Researcher: The target is a GIY-YIG domain-containing protein from the Patescibacteria group, possibly just one domain of it: MKFYYVYLLYNPKKNFIYIGYSENLKQRVQEHDKGKVKSTKFYTPLKLIFYEAYPTRSDAQRREKYLKSNKGRTTLMTMMKDFFEKG

The starting binder is a nanobody, numbered sequentially along its chain: EVQLVESGGGLVQAGDSLRLSCTASGRTYSRLGKAWFRQAPGKEREFVSVISPDGSSTDYADSVRGRFSISADSAKNTVYLQMNSLKPEDTAVYYCAVVLKLIDEPRYTTANVHHWGQGTQVTVSS

Predicted starting complex, target first:
């Protein structure tokens, strides 16, 4: 069964989060780490702090879009509450 | 839960300086940025300044750039806003905030705020 991933990268030095979608999470994270992704290359180092997998592409893409919304921002903070609070 | 307590507000004259403090207690959100926002009478809250979790990056609204300076003392879980050359238009309630920005957002707005402090009044008379 093929899975479709929604993932979070975090940069503590620049205080931002990247929300991404990928069908090959390991390869995509490596591309970010090597500075090969235009949207994130100036924001390294990035840490993968969360991912989730869906068996359908449309459910994963809907989730990515939701997490990028204002309501999704609140969900994201709850999902990673202890990570953000303790360092 | 987190408590953000602002202090240092007051009544000053134009041209004066004032330093605000914001101390976090409880869950201090050490991996998130801290920011100052302000709300003048009859207006919406607006971004003033932000400092990154490790203190290495700061940013300011254009209206205060060069006059205000944000800093942090991580050992005390405290963020400071040094306000120099104050003007009557700086009169507002100043709020400390916990913030997180998505990479694609061009600016900090109230949508980036996870938690607000109670606020401290700054009044600048002419």
């Amino acid at each position: 069964m093929k899975f479709y991933y929604v993932y979070l990268l975090y940069n503590p030095k620049k205080n931002f989060i990247y929300i991404g979608y990928s069908e090959n999470l390991k390869q995509r994270v490596q591309e970010h780490d090597k500075g090969k992704v235009k949207s994130t290359k100036f924001y390294t180092p990035l840490k993968l702090i969360f991912y989730e997998a869906y068996p359908t592409r449309s459910d994963a893409q809907r989730r990515e879009k939701y997490l990028k919304s204002n309501k999704g921002r609140t969900t994201l903070m709850t999902m990673m509450k202890d990570f953000f609070e303790k360092g | 839960e987190v408590q953000l307590v602002e202090s240092g507000g007051g009544l000053v004259q134009a041209g004066d300086s004032l330093r605000l403090s914001c101390t976090a207690s409880g869950r201090t959100y050490s991996r998130l940025g801290k920011a100052w926002f302000r709300q003048a009478p009859g207006k919406e809250r607006e971004f003033v300044s932000v400092i990154s979790p490790d203190g290495s990056s700061t940013d300011y609204a254009d209206s205060v750039r060069g006059r205000f300076s944000i800093s942090a003392d991580s050992a005390k879980n405290t963020v400071y806003l040094q306000m120099n050359s104050l003007k009557p238009e700086d009169t507002a309630v100043y709020y400390c905030a916990v913030v997180l920005k998505l990479i694609d957002e061009p600016r900090y707005t109230t949508a980036n705020v996870h938690h607000w402090g109670q606020g401290t009044q700054v009044t600048v008379s002419s």

Where do they meet?

Modeller: The binder's CDR3 runs along the target's strand residues N15 to I19 and reaches the helical R73 and M77. CDR1 covers the target's M77 and F83 to K86, while CDR2 sits against its P12 and K13. All structures and changes in binding described here are computed, not measured.

Researcher: Is N112D, in CDR3, expected to increase affinity for the target?

Modeller: No; no real change is expected, so the parent sequence stays. The asparagine only grazes the target's R73, whereas aspartate forms a salt bridge with it. However, the binder's E105 loses its own bridge to R73, so one charge pair probably just replaces another.

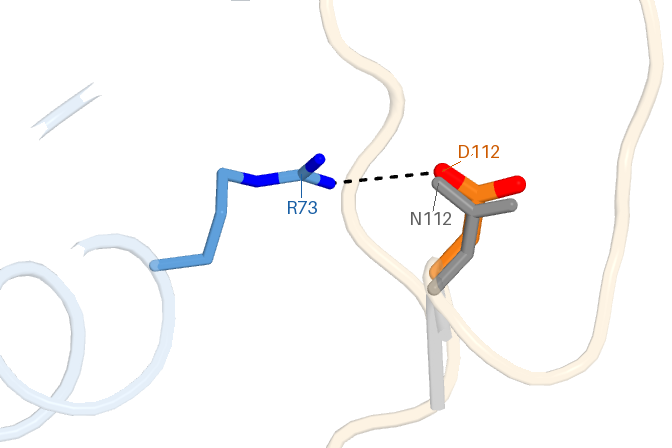
N112D beside the target's R73, with the old side chain in gray, the new one in orange and target residues in blue. Here and below, any dashes link polar atoms that lie close in one sampled model; a bond that most other predictions lack is treated as absent in the text.

Researcher: Briefly: G33V in CDR1 with N112Y in CDR3, and binding?

Modeller: The pair is predicted to impair it and is dropped. Tyrosine rests against the target's R73. Valine touches the target's N15, but the backbone hydrogen bonds to N15 from the binder's G33 and V99 both disappear. A branched side chain may crowd that spot, although neither substitution appears alone.

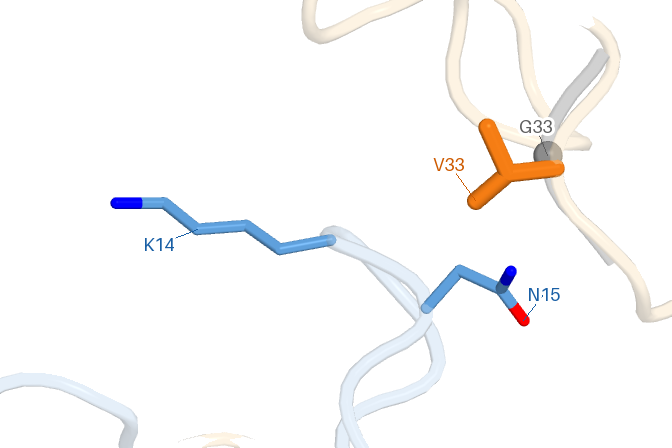
G33V with the target's K14 and N15.

Researcher: In the model, does R31W in CDR1 tighten or loosen the complex?

Modeller: Neither, and it is not kept. Like arginine, tryptophan lies against the target's F83 and F84 and keeps a backbone hydrogen bond to Y10. It also reaches the target's P12 but loses the backbone pairing with F84, which may cancel the gain.

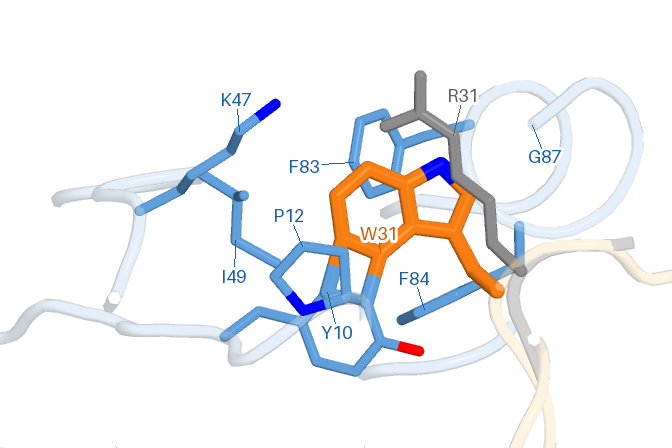
R31W among target residues including Y10, P12, F83 and F84.

Researcher: Is P53Y in CDR2, with L100E and L102I in CDR3, harmful or helpful?

Modeller: Very harmful, by the prediction, and the mutant is discarded. In the parent sequence, P53 touches the target's P12 and N15, L100 its N15, I17 and F84, and L102 its I17, I19, K68 and R73. The mutant cannot be placed reliably, so there are no new contacts to read. Burying glutamate in a largely nonpolar spot is a plausible cause, but it is not isolated.

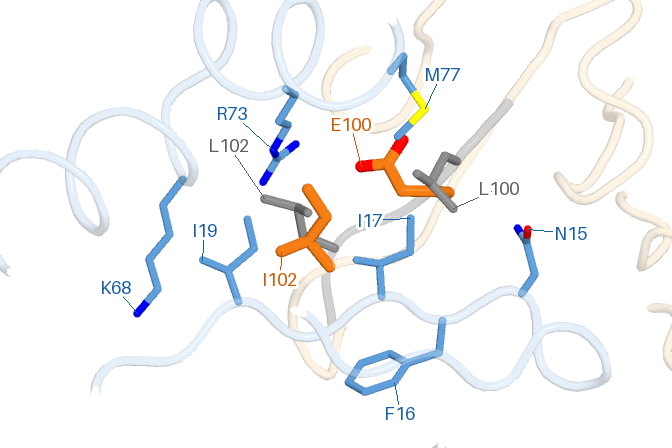
L102I and L100E near target residues including N15, I17, I19 and R73.

Researcher: Is K34R in CDR1, with I103V and P106D in CDR3, expected to increase affinity?

Modeller: No; little change is expected, and none is kept. Binder positions 34 and 106 have no lasting contact before or after. Valine preserves isoleucine's contacts with the target's F16, Y18 and Y43 and its backbone pairing with I17, so the missing methyl group seems dispensable.

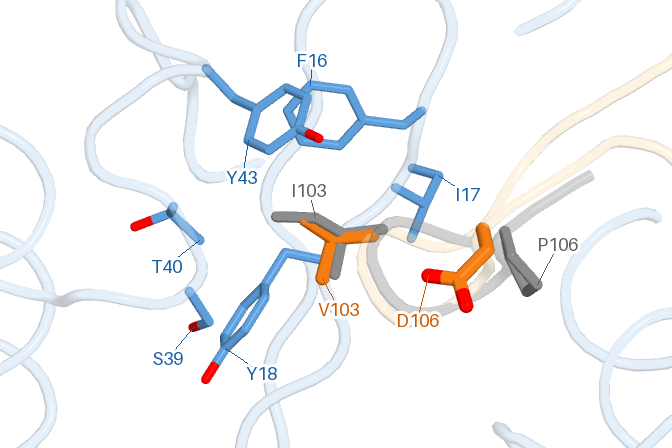
I103V and P106D, with target residues including F16, I17, Y18 and Y43.

Researcher: What do T28Q and L32F in CDR1, plus K101R in CDR3, do to binding?

Modeller: They impair it in the model, so the parent sequence stands. Glutamine only brushes the target, phenylalanine meets the same M77 and F84 as leucine, and arginine adds contact with the target's F16. Meanwhile, the binder's Y29 loses its contact with the target's F84 and its hydrogen bond to E85. The larger ring may displace it, but the blame cannot be assigned.

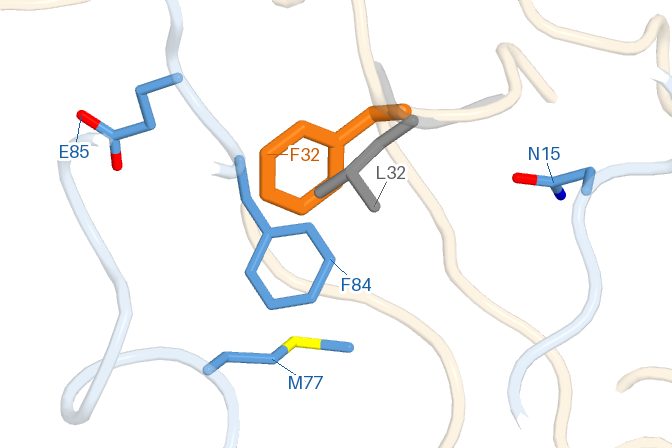
L32F with the target's N15, M77, F84 and E85.

Researcher: Do T28A and L32I in CDR1, with S56G in CDR2, tighten or loosen the modelled complex?

Modeller: Neither, so they are set aside. Binder positions 28 and 56 stay at the fringe of the interface. Isoleucine keeps leucine's contact with the target's M77 but not with F84, while the binder's Y108 gains a hydrogen bond to the backbone of the target's N15. These small shifts may offset each other.

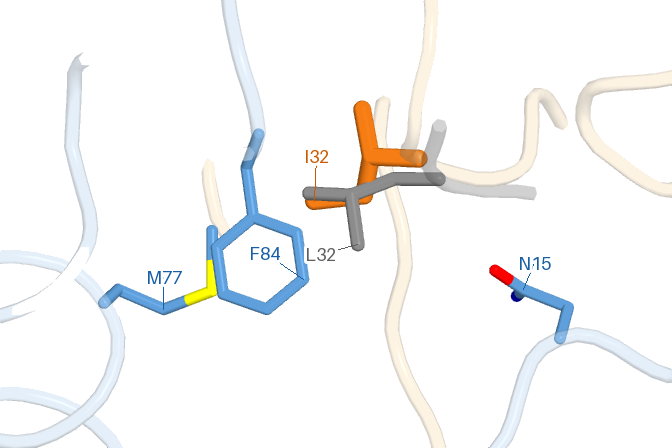
L32I with the target's N15, M77 and F84.

Researcher: Is L102T harmful or helpful?

Modeller: Helpful, the prediction suggests, and this mutant becomes the parent sequence. Leucine touches the target's I17, I19, K68 and R73, while threonine keeps only R73. Elsewhere, the binder's K101 and S30 gain backbone pairings with the target's N15 and F84, and its D54 forms a salt bridge with K13. Other hydrogen bonds go, including the one between the binder's I103 and the target's I17. The smaller side chain may let the loops settle differently, since its own contacts do not explain the gain.

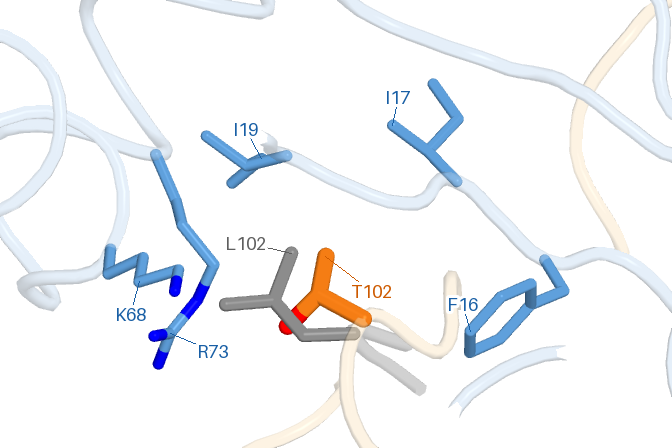
L102T with the target's F16, I17, I19, K68 and R73.

Researcher: Is S52W, in CDR2, expected to increase affinity?

Modeller: No; a large decrease is expected, and it is dropped. Serine sits against the target's K13, and with tryptophan no dependable arrangement of the complex emerges. There is probably too little room for so bulky a ring.

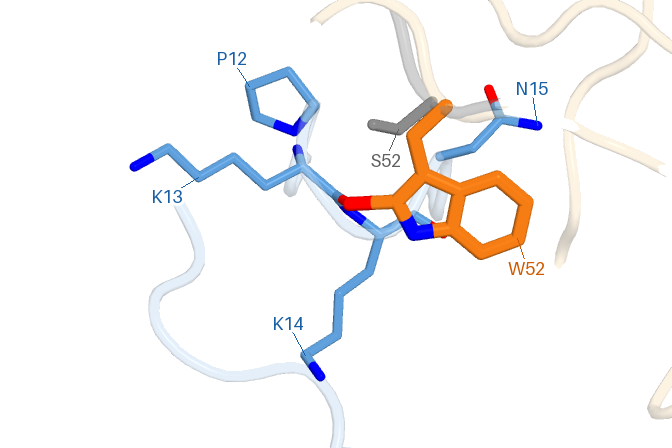
S52W with the target's P12, K13, K14 and N15.

Researcher: Briefly: S30R in CDR1, P53Y and L100I, and binding?

Modeller: Together they are predicted to improve it, and all are carried forward. Arginine keeps the backbone pairing with the target's F84 and trades serine's hydrogen bonds to K86 and G87 for contact with E85. Tyrosine covers the target's P12 and K13, where proline met P12 and N15. Isoleucine retains the target's N15, F16 and I17 and adds M77. The binder's T28 and Y29 also gain hydrogen bonds to E85. No single substitution earns the credit, but P53Y is evidently acceptable here, which points toward L100E or L102I in the earlier mutant containing it.

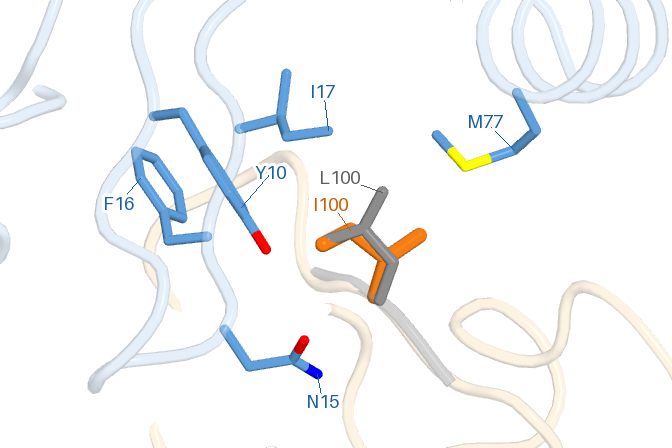
L100I with the target's Y10, N15, F16, I17 and M77.

Researcher: In the model, does E105M in CDR3 tighten or loosen the complex?

Modeller: Neither; the parent sequence is unchanged. By now the glutamate has no salt bridge and merely skims the target's Y43. Methionine does the same, so little seems to be lost or gained.

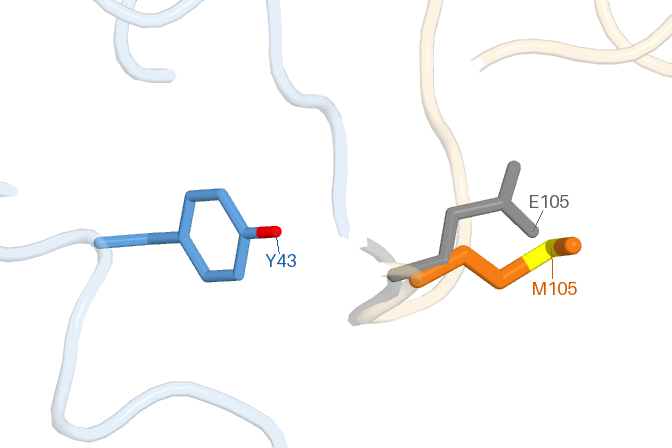
E105M near the target's Y43.

Researcher: Is I103Q harmful or helpful?

Modeller: Apparently helpful in the model, and it joins the parent sequence. Isoleucine at this stage only grazes the target's F16 and Y43. Glutamine lies along the target's Y18 and hydrogen-bonds to the backbone of I19. Its reach and amide tip probably suit the exposed edge of this strand.

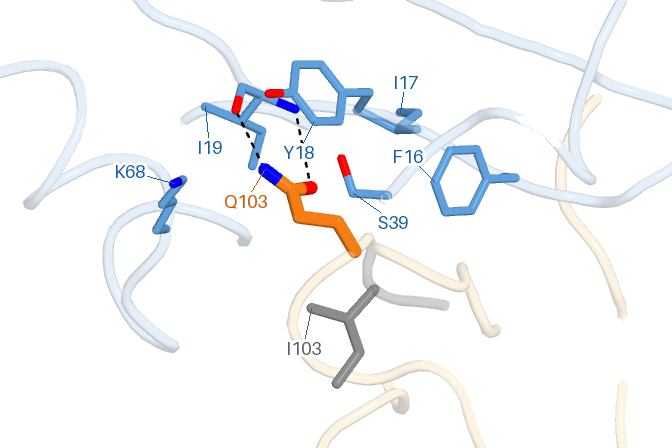
I103Q with target residues including F16, Y18 and I19.

Researcher: Is Y29F, in CDR1, expected to increase affinity?

Modeller: No; it is expected to stay about the same, and tyrosine remains. Tyrosine rests on the target's F84, while the phenylalanine's notable contact is a backbone hydrogen bond to E85. The hydroxyl seems to contribute little.

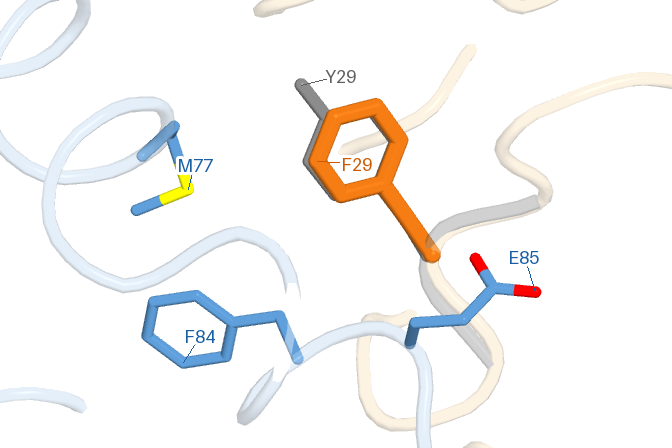
Y29F with the target's M77, F84 and E85.

Researcher: And H114Y, in CDR3, and binding?

Modeller: No effect is predicted, so histidine stays. Either ring lies against the target's T74 and M77, and the binder's I100 loses contact with the target's F16. The larger ring appears to find nothing new.

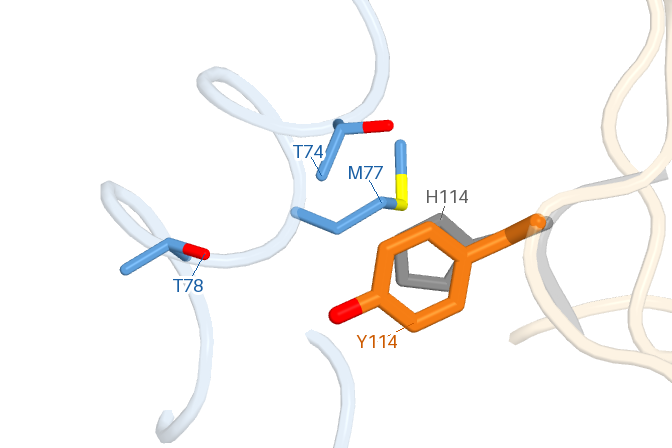
H114Y with the target's T74, M77 and T78.

Researcher: Do R30D, R31D and Y53F tighten or loosen the modelled complex?

Modeller: They loosen it and are not kept. Phenylalanine retains tyrosine's contacts with the target's P12 and K13. Both aspartates meet the target's K86, with D31 forming a salt bridge, but both positions lose their backbone pairing with F84. The long side chain of R31 also no longer covers the target's F83 and F84. Those losses probably outweigh the new charge pair, though the substitutions are not separated.

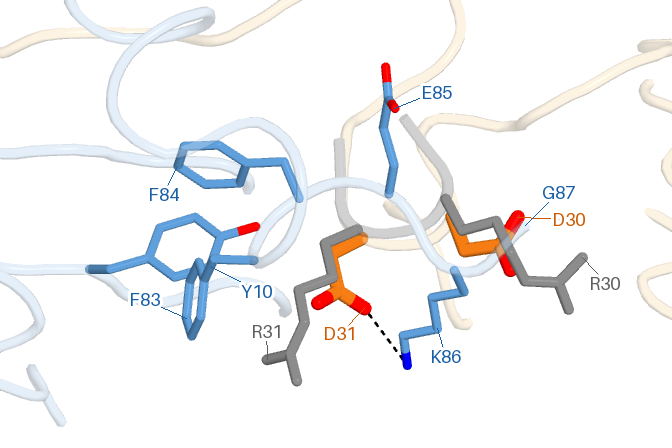
R31D and R30D with target residues including F83, F84, E85 and K86.

Researcher: Is S52N with E105Y harmful or helpful?

Modeller: Helpful, as computed, and both enter the parent sequence. Serine hardly reaches the target's P12 and K13, whereas asparagine hydrogen-bonds to the K13 backbone, apparently fitting where tryptophan does not. Tyrosine lies against the target's R73, which glutamate only brushes, and aromatic rings often pair well with arginine. Either substitution, or both, could be responsible.

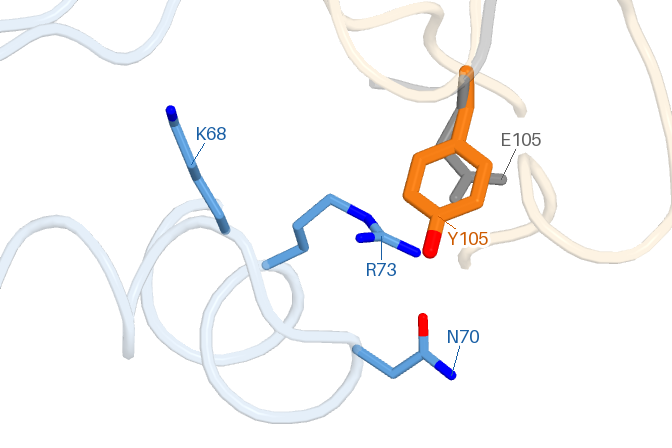
E105Y with the target's K68, N70 and R73.

Researcher: Is Q103Y expected to increase affinity?

Modeller: No; a decrease is expected, so glutamine stays. Tyrosine touches the target's F16, Y18 and S39 but gives up the hydrogen bond to the I19 backbone. That bond seems to be worth more than the added surface.

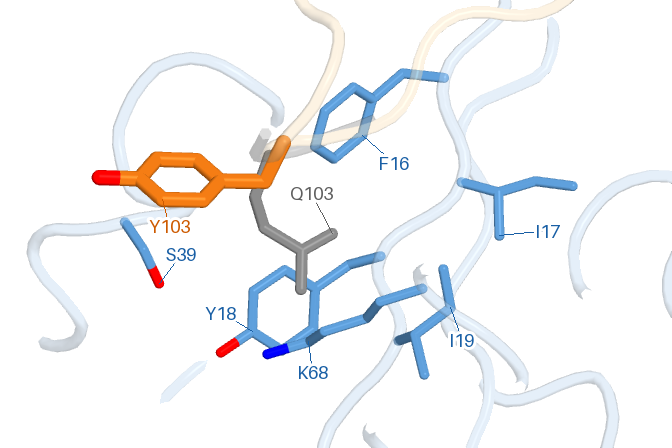
Q103Y with target residues including F16, Y18, I19 and S39.

Researcher: Which design is best overall?

Modeller: The one carrying S30R, S52N, P53Y, L100I, L102T, I103Q and E105Y. It is predicted to bind far better than the starting nanobody, with a confidently modelled interface: EVQLVESGGGLVQAGDSLRLSCTASGRTYRRLGKAWFRQAPGKEREFVSVINYDGSSTDYADSVRGRFSISADSAKNTVYLQMNSLKPEDTAVYYCAVVIKTQDYPRYTTANVHHWGQGTQVTVSS

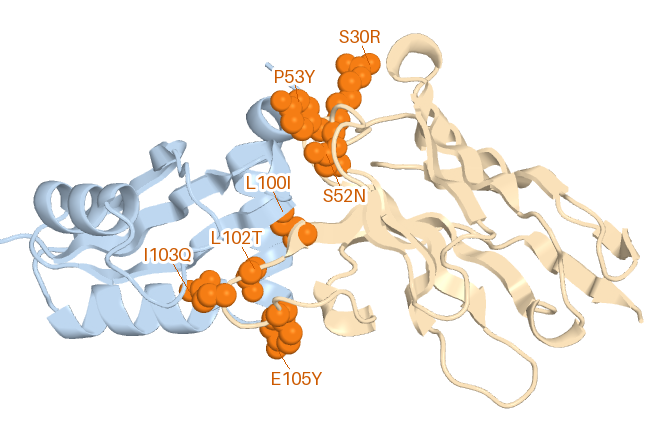
The final complex, with the target in pale blue, the binder in pale orange and side chains that differ from the start as orange spheres.

Researcher: So what does this target want from a binder?

Modeller: The predictions favor a CDR3 that follows the target's N15 to I19 strand, with backbone bonds from the binder's V99 and K101, a nonpolar side chain at 100, a small threonine at 102 and glutamine at 103 to reach the I19 backbone. Those last two choices have the clearest support, since each improves predicted binding alone.

In CDR1, they favor glycine at 33, backbone pairing with the target's F84, and a long or aromatic side chain at 31 over its F83 and F84. Arginine at binder position 30, asparagine at 52 and tyrosines at 53 and 105 belong to favorable combinations, meeting the target's E85, K13, P12 and R73 respectively.

They argue against tryptophan at 52 and tyrosine at 103 and, less certainly, against glutamate at 100, valine at 33 and aspartates at 30 and 31. Extra bulk or a new salt bridge is no assurance of a predicted gain, especially when it costs a hydrogen bond to the target's backbone.